Side-chain swaps in a minibinder against a Mut7-C RNase domain protein

A tryptophan on one of the target's helices sits at the binding site, with methionines and arginines for company. The target is a bacterial Mut7-C RNase domain-containing protein, and the site continues from its helices across several loops to the edge of a strand.

Target sequence: MTGMAAASAVRLIVDGNLGRLARWLRALGCDAAIHEGRADRHMLRRAFLENRIAVTKSRSLAARPFRGRLILITADRWDEQLAEAAAALELSFDDRAILGRCLDCNETLSEVKKIAVEGLVPAYIFETQAAFRSCGRCGRIFWAGSHAEKMLRVMRSRIPSRLP

Starting minibinder, 68 residues: NEEEDEEIEALLRAIMALAEELGDRVVGSLAYSFQVNALFAQLGSEEEREAWRRRAEGFLAELRRRLQ

The predicted pose of the binder on its target:
Amino acid sequence: MTGMAAASAVRLIVDGNLGRLARWLRALGCDAAIHEGRADRHMLRRAFLENRIAVTKSRSLAARPFRGRLILITADRWDEQLAEAAAALELSFDDRAILGRCLDCNETLSEVKKIAVEGLVPAYIFETQAAFRSCGRCGRIFWAGSHAEKMLRVMRSRIPSRLP
Amino acid sequence: NEEEDEEIEALLRAIMALAEELGDRVVGSLAYSFQVNALFAQLGSEEEREAWRRRAEGFLAELRRRLQ
């Protein structure tokens, strides 16, 4: 029952070949940086310096000495990869963290007042949505409605060993 | 399936690239909405994937027109 890590407390650096996995981990609320280029010792150096868990498919990288933590992903499908990562992290879901992070920039989204987004979203969205968040890096505005609860429900069915 | 998920990713890459090129704030926010909804499509039925794909293709065509 205990031993779970809240997604918002998890900091990762993810292999560039695992971009889809990284986006899903961000959707769950994890701070998931993506390492551009080859998964090599520079990635492990970044993992150490930035205090991040390395996530890679590279068996050769996994075999190298490393003082930090590394998770080797063996599956090819994104949903199996996500289950693999979540199990290794003993990840617990936090509905306040779901979709709380920019999928593209990896920045935490901030609530913004509806009046502040007038003219920055499509008019039909402004007229129909009550709650907005923005990414401080790219400036994009997000309007999820009730998507976080649905996402959480589906993700719990996909990730093994999640006990209520 | 995997092939359909790869098609979704390819469309999304094109949308994000063209939205970036345009630089319009409203377009960028709408492109992000497609990114979030792609997650739901990939979790959903074949019908939900197809619905997302149709909307994405329409949006992509609109972005291409604006760049001409």
């Amino acid at each position: 029952m205990t031993g779970m890590a809240a997604a918002s407390a998890v900091r990762l650096i993810v292999d560039g070949n695992l971009g889809r996995l990284a986006r899903w981990l961000r959707a769950l609320g994890c701070d998931a940086a993506i390492h551009e280029g080859r998964a090599d010792r520079h990635m492990l150096r970044r993992a150490f310096l930035e205090n991040r868990i390395a996530v890679t498919k590279s068996r050769s990288l996994a075999a190298r000495p490393f003082r930090g933590r590394l998770i080797l992903i063996t599956a090819d499908r994104w949903d199996e990869q996500l289950a693999e990562a979540a199990a290794a992290l003993e990840l617990s879901f936090d509905d306040r963290a779901i979709l709380g992070r920019c999928l593209d920039c990896n920045e935490t989204l901030s609530e913004v007042k509806k009046i502040a987004v007038e003219g920055l979203v499509p008019a039909y969205i402004f007229e129909t949505q009550a709650a907005f968040r923005s990414c401080g890096r790219c400036g994009r505005i997000f309007w999820a409605g009730s998507h976080a609860e649905k996402m959480l429900r589906v993700m719990r069915s996909r990730i093994p060993s999640r006990l209520p | 399936n995997e092939e359909e998920d790869e098609e979704i990713e390819a469309l999304l890459r094109a949308i994000m690239a063209l939205a970036e090129e345009l630089g319009d704030r409203v377009v960028g926010s709408l492109a992000y909405s497609f990114q979030v909804n792609a997650l739901f499509a990939q979790l959903g039925s074949e019908e939900e994937r197809e619905a997302w794909r149709r909307r994405a293709e329409g949006f992509l065509a609109e972005l291409r027109r604006r760049l001409q």

That tryptophan is the target's W24. The binder lays its second helix along the site, with additional contacts from its first and third helices. Each trial makes one swap in the working design, the best binder so far. All structures and binding outcomes here are computed, and none has been tested experimentally.

The first trial is D5->W, replacing a first-helix aspartate that hydrogen bonds to the target's W78. If you make this swap, predicted binding stays about level, so D5 remains. The tryptophan rests against target R20 and W78, but binder E9 stops packing against R20, perhaps making an even trade.

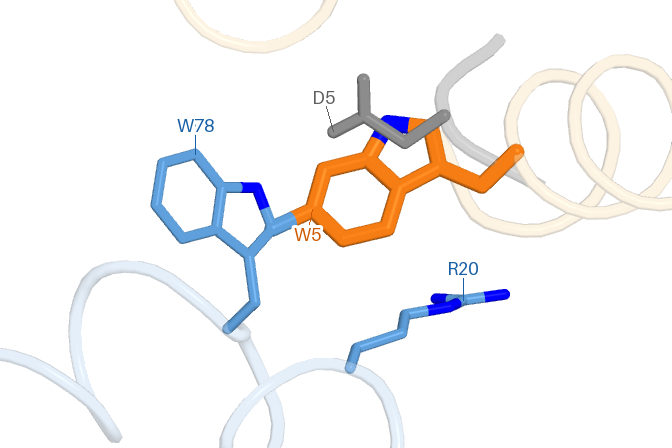
D5->W, with the old side chain in gray, the new one in orange, and target R20 and W78 in blue. Only one of the repeated predictions is pictured each time, with dashes for its possible hydrogen bonds; a bond that most other predictions lack is treated as absent in the text.

S29->M changes a second-helix serine that hydrogen bonds to the backbone of target I141 and nestles against I141 and W143. The variant is expected to bind far less tightly than the working design. Methionine adds target V121 but forfeits the hydrogen bond, and binder V26 loses target L120 and V121. The extra bulk probably crowds the strand edge.

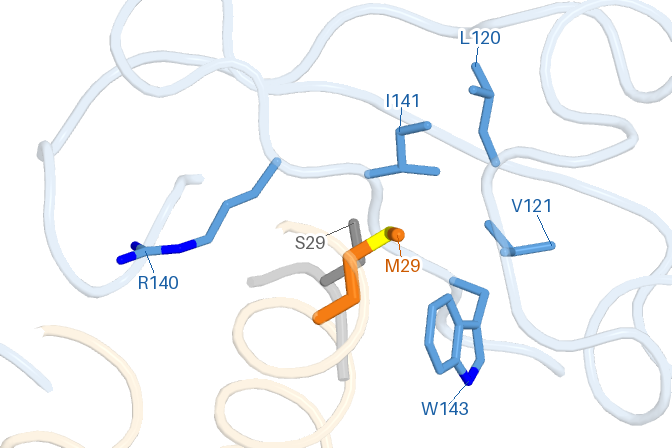
S29->M among target L120, V121, I141 and W143.

S29->L puts leucine in place of that same strand-bonded serine. The modeled complex appears far less stable, and the binder has no reliable placement. Like methionine, leucine is larger and lacks a hydroxyl, and either difference could be responsible.

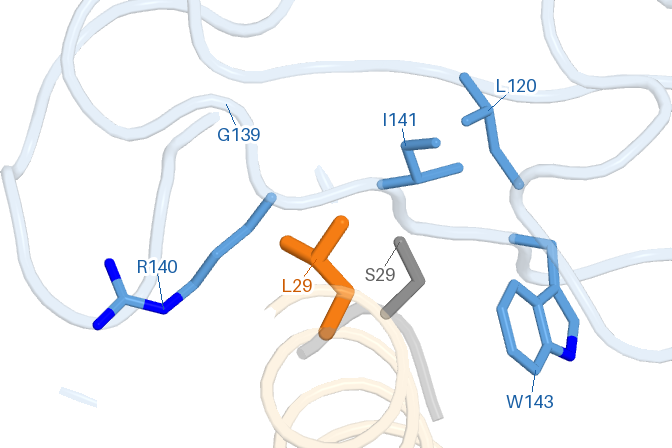
S29->L near target R140, I141 and W143.

Farther along the second helix, L39->V shortens a leucine touching target W24, L103 and M151. The binder is predicted to bind worse than the working design. Valine keeps W24 and M151 but loses L103, suggesting that it is too short to fill this hydrophobic patch.

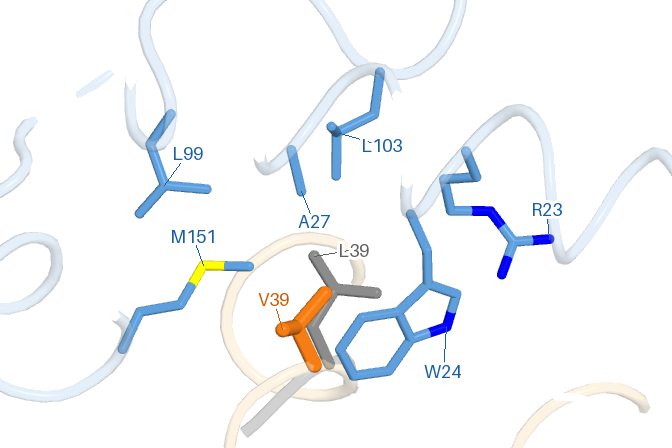
L39->V with target W24, L103 and M151.

Y32->D replaces a second-helix tyrosine that lies against target C102, L103, R140 and F142 and hydrogen bonds to the L103 backbone. The computed effect on affinity is strongly detrimental. Aspartate forms a salt bridge with R140 but gives up the other partners, and binder S29 loses its hydrogen bond. A charge pair apparently cannot replace a ring spanning loop and strand.

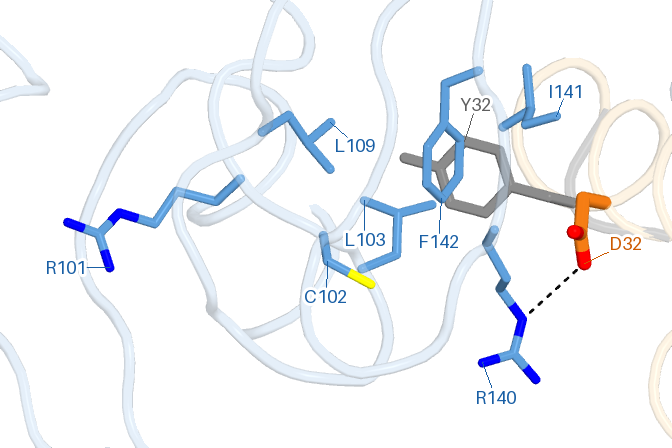
Y32->D beside target C102, L103, R140 and F142.

L39->Q introduces an amide where leucine meets target W24, L103 and M151. Predicted affinity drops sharply, and no dependable bound arrangement emerges. Burying a polar group among these hydrophobic side chains is probably costly.

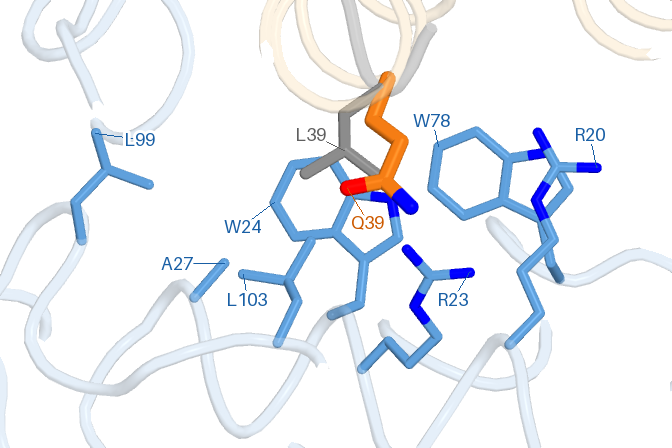
L39->Q near target W24, A27 and L103.

Q42->R changes a second-helix glutamine that only grazes target R20, W24, W78 and R158. If you make this swap, modeled binding falls steeply. The binder's position becomes uncertain, but repulsion from the two target arginines is a plausible cause.

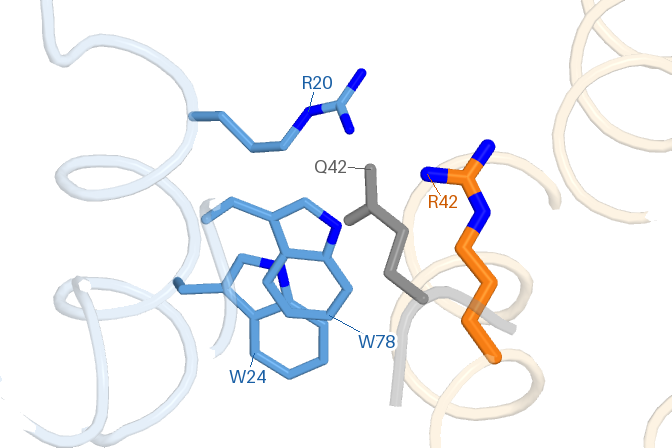
Q42->R with target R20, W24 and W78.

Next door, L43->R replaces a leucine surrounded by target W24, W78, V154, M155 and R158. The variant is expected to bind much less tightly, and it cannot be placed with confidence. A charge likely fits poorly in this largely hydrophobic pocket bordered by arginine. The working design is still the starting sequence.

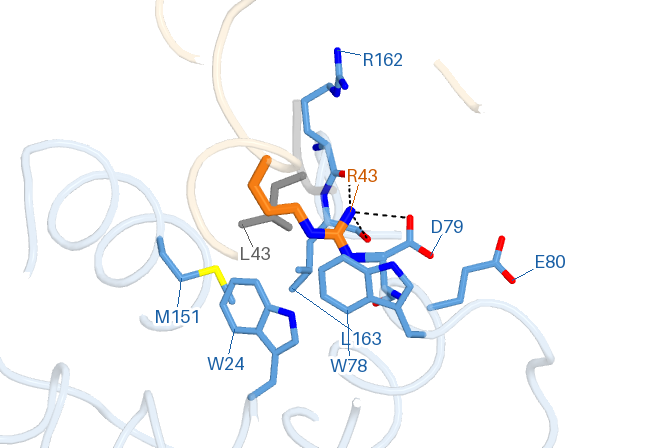
L43->R near target W24, W78 and M151.

Toward the other end of that helix, V26->M lengthens a valine touching the target loop at L120, V121 and P122. The modeled complex appears more stable, and this becomes the working design. Methionine keeps the same partners, while binder R25 gains contact with target I141. The flexible chain may follow the loop more closely.

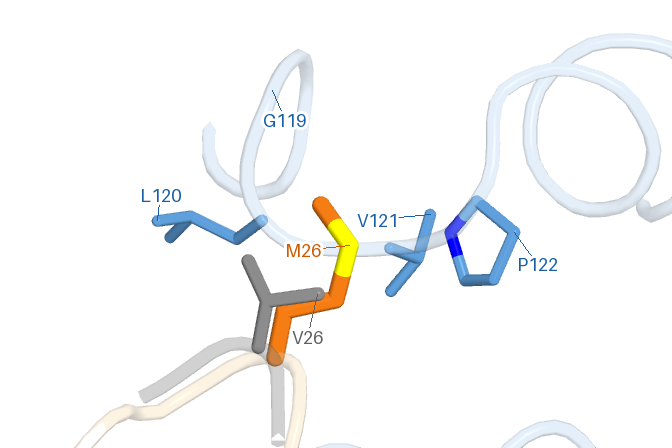
V26->M against target G119, L120, V121 and P122.

E2->W replaces a first-helix glutamate that just brushes target R77. The binder is predicted to bind much like the working design, so E2 stays. Tryptophan does lie against R77, but such a peripheral contact seems to add little.

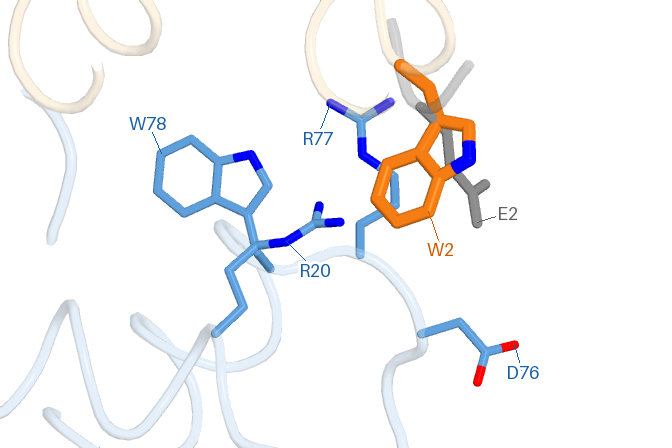
E2->W near target D76, R77 and W78.

L39->M offers an unbranched side chain to leucine's partners, target W24, L103 and M151. The computed effect on affinity is beneficial, and M39 joins M26 in the working design. Methionine retains those contacts and extends to target R23 and A27, probably filling the patch more completely while staying nonpolar.

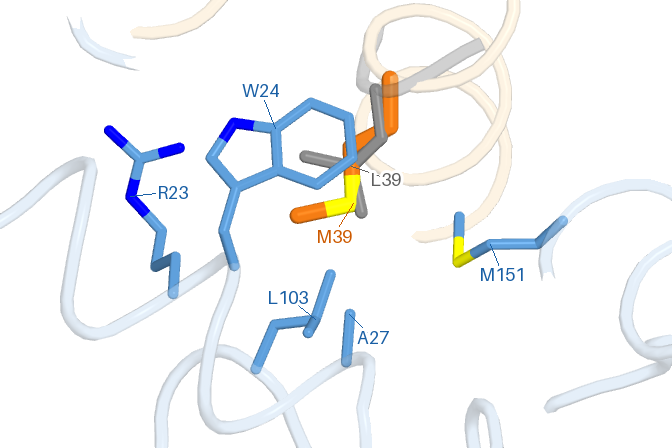
L39->M among target R23, W24, A27, L103 and M151.

E9->R reverses the charge of a first-helix glutamate that forms salt bridges with target R20 and R23. Predicted affinity goes far down, leaving no trustworthy model of the complex. The likely reason is that the new positive charge faces two others.

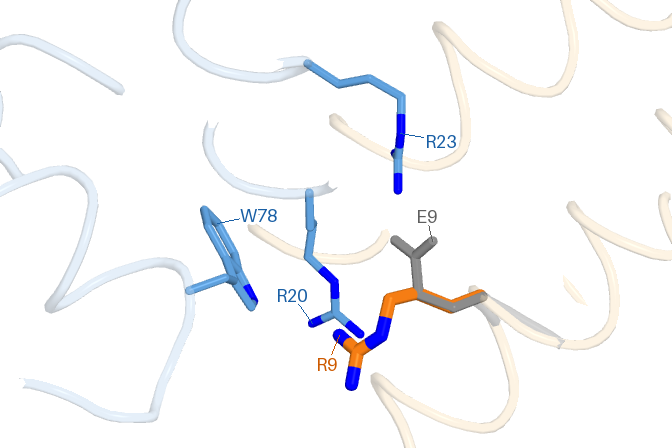
E9->R, laid onto the earlier design's pose, with target R20, R23 and W78.

M39->I replaces the methionine spanning target R23, W24, A27, L103 and M151. With this swap, predicted binding goes down. Isoleucine holds only W24 and M151, just as valine did. Both branch close to the backbone and seem to lack the necessary reach.

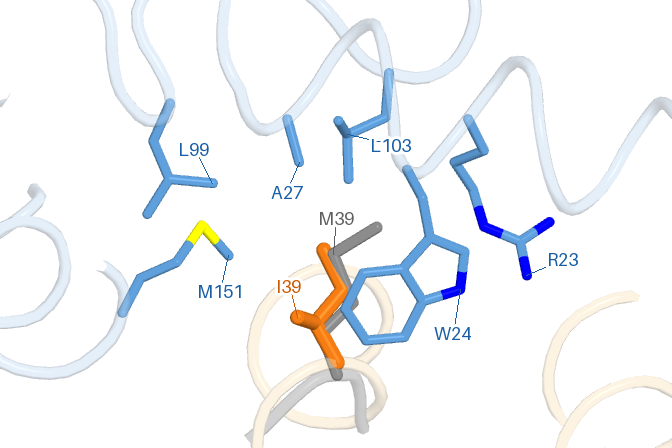
M39->I with target R23, W24, A27, L103 and M151.

E9->Y puts a neutral ring in place of the glutamate paired with target R20 and R23. The variant is expected to bind more tightly, and it becomes the working design. The salt bridges disappear, tyrosine leans on R20, and binder Q42 settles against target W24, although binder R13 now sits near the like-charged R20. These contacts do not fully explain the gain, but an aromatic ring may pair well with arginine.

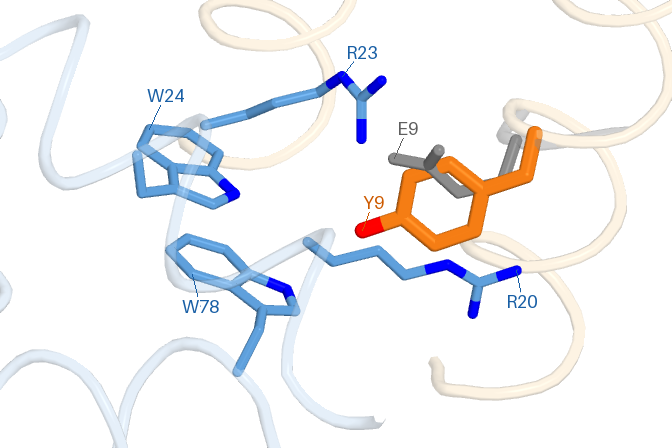
E9->Y beside target R20, R23, W24 and W78.

L30->A trims a second-helix leucine that now touches target P122 and W143. The modeled complex appears far less stable. Alanine scarcely reaches W143, and binder R25 loses target I141. Binder S33 picks up contact with W143, apparently too little to replace the missing hydrophobic bulk.

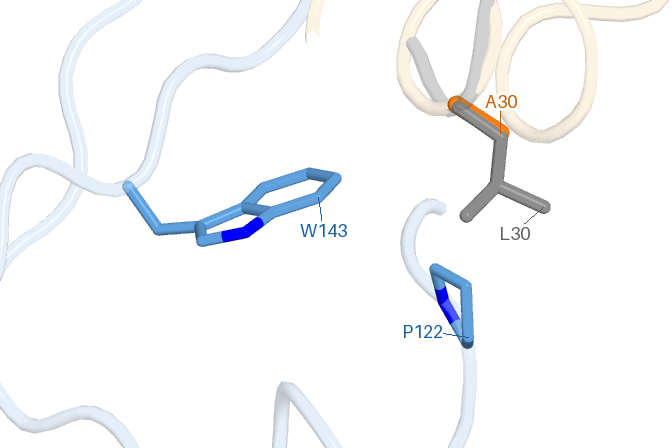
L30->A with target P122 and W143.

Q35->I replaces a second-helix glutamine that rests on target L103 and now hydrogen bonds to target D104. The binder is predicted to bind far worse, with no well-defined position on the target. Isoleucine's side chain cannot make that bond, and its branching may also fit poorly.

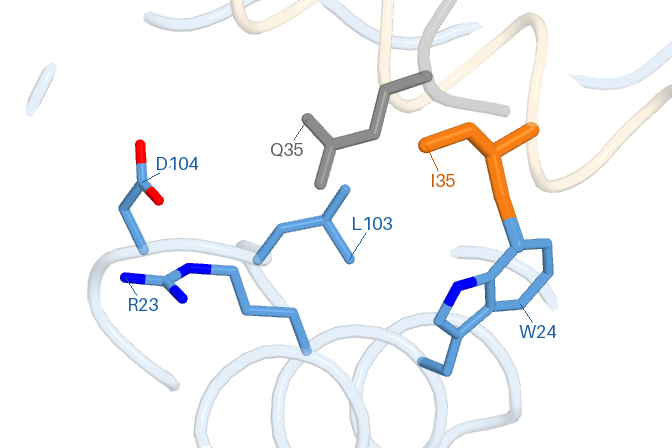
Q35->I near target L103 and D104.

On the third helix, E48->M changes a glutamate that began in a salt bridge with target K150 but now hardly meets it. Essentially no effect on affinity is expected, and E48 is kept. Methionine finds no consistent partner, so this position probably contributes little.

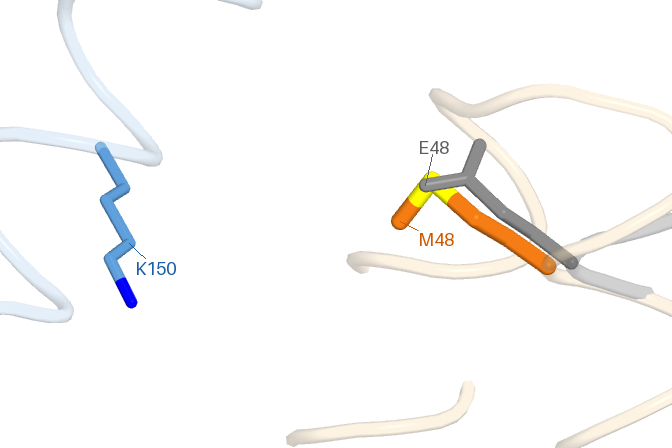
E48->M with target K150.

M39->N puts a short amide where methionine contacts target R23, W24, A27, L103 and M151. Predicted affinity falls sharply, and the binding geometry is unresolved. As with glutamine, polarity is the likely problem, here compounded by a shorter reach.

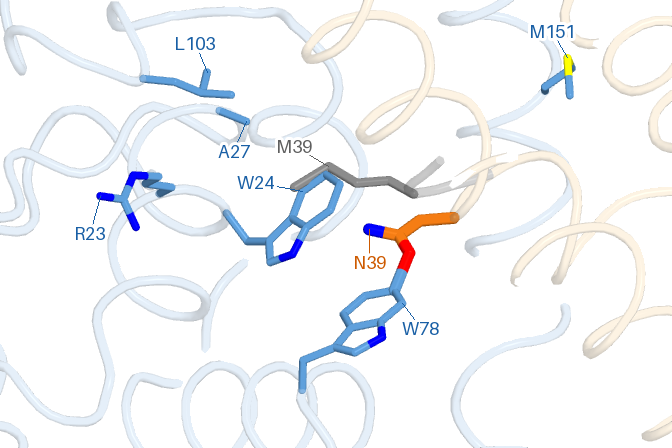
M39->N near target W24, A27, L103 and M151.

The best design overall carries E9->Y, V26->M and L39->M. It is predicted to bind far better than the starting design, and its interface is modeled with confidence.

Final sequence: NEEEDEEIYALLRAIMALAEELGDRMVGSLAYSFQVNAMFAQLGSEEEREAWRRRAEGFLAELRRRLQ

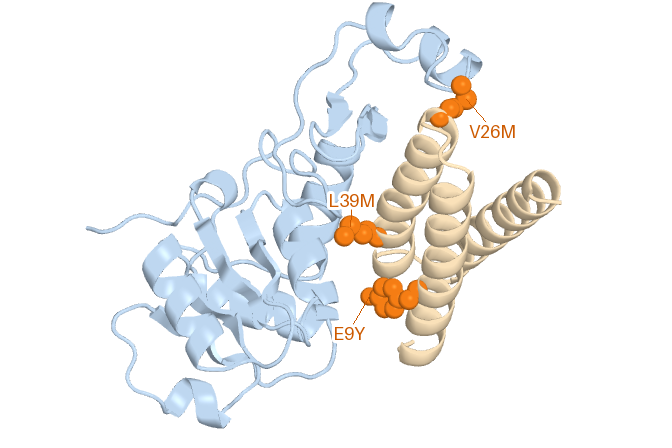
The final complex, with the target in pale blue, the binder in pale orange, and the swapped side chains Y9, M26 and M39 as orange spheres.

The predictions favor an interface carried by the binder's second helix, with nonpolar side chains long enough to fill the target's patches. Methionine is the best of those tried at position 39, against target W24, and it improves on valine at 26, along the target's L120 to P122 loop. Leucine suits 30 and 43. Among these, the models favor keeping the binder's hydrogen bonders: a small serine at 29, tyrosine at 32 and glutamine at 35. On the first helix, tyrosine at 9 is preferred opposite target R20, even over a salt bridge.

The predictions argue against arginine at binder positions 9, 42 and 43, all near target arginines, and against short or polar residues at 39. They also disfavor bulky nonpolar residues at 29, alanine at 30, aspartate at 32 and isoleucine at 35. Extra hydrophobic bulk at the margins, at 2, 5 or 48, brings no predicted gain.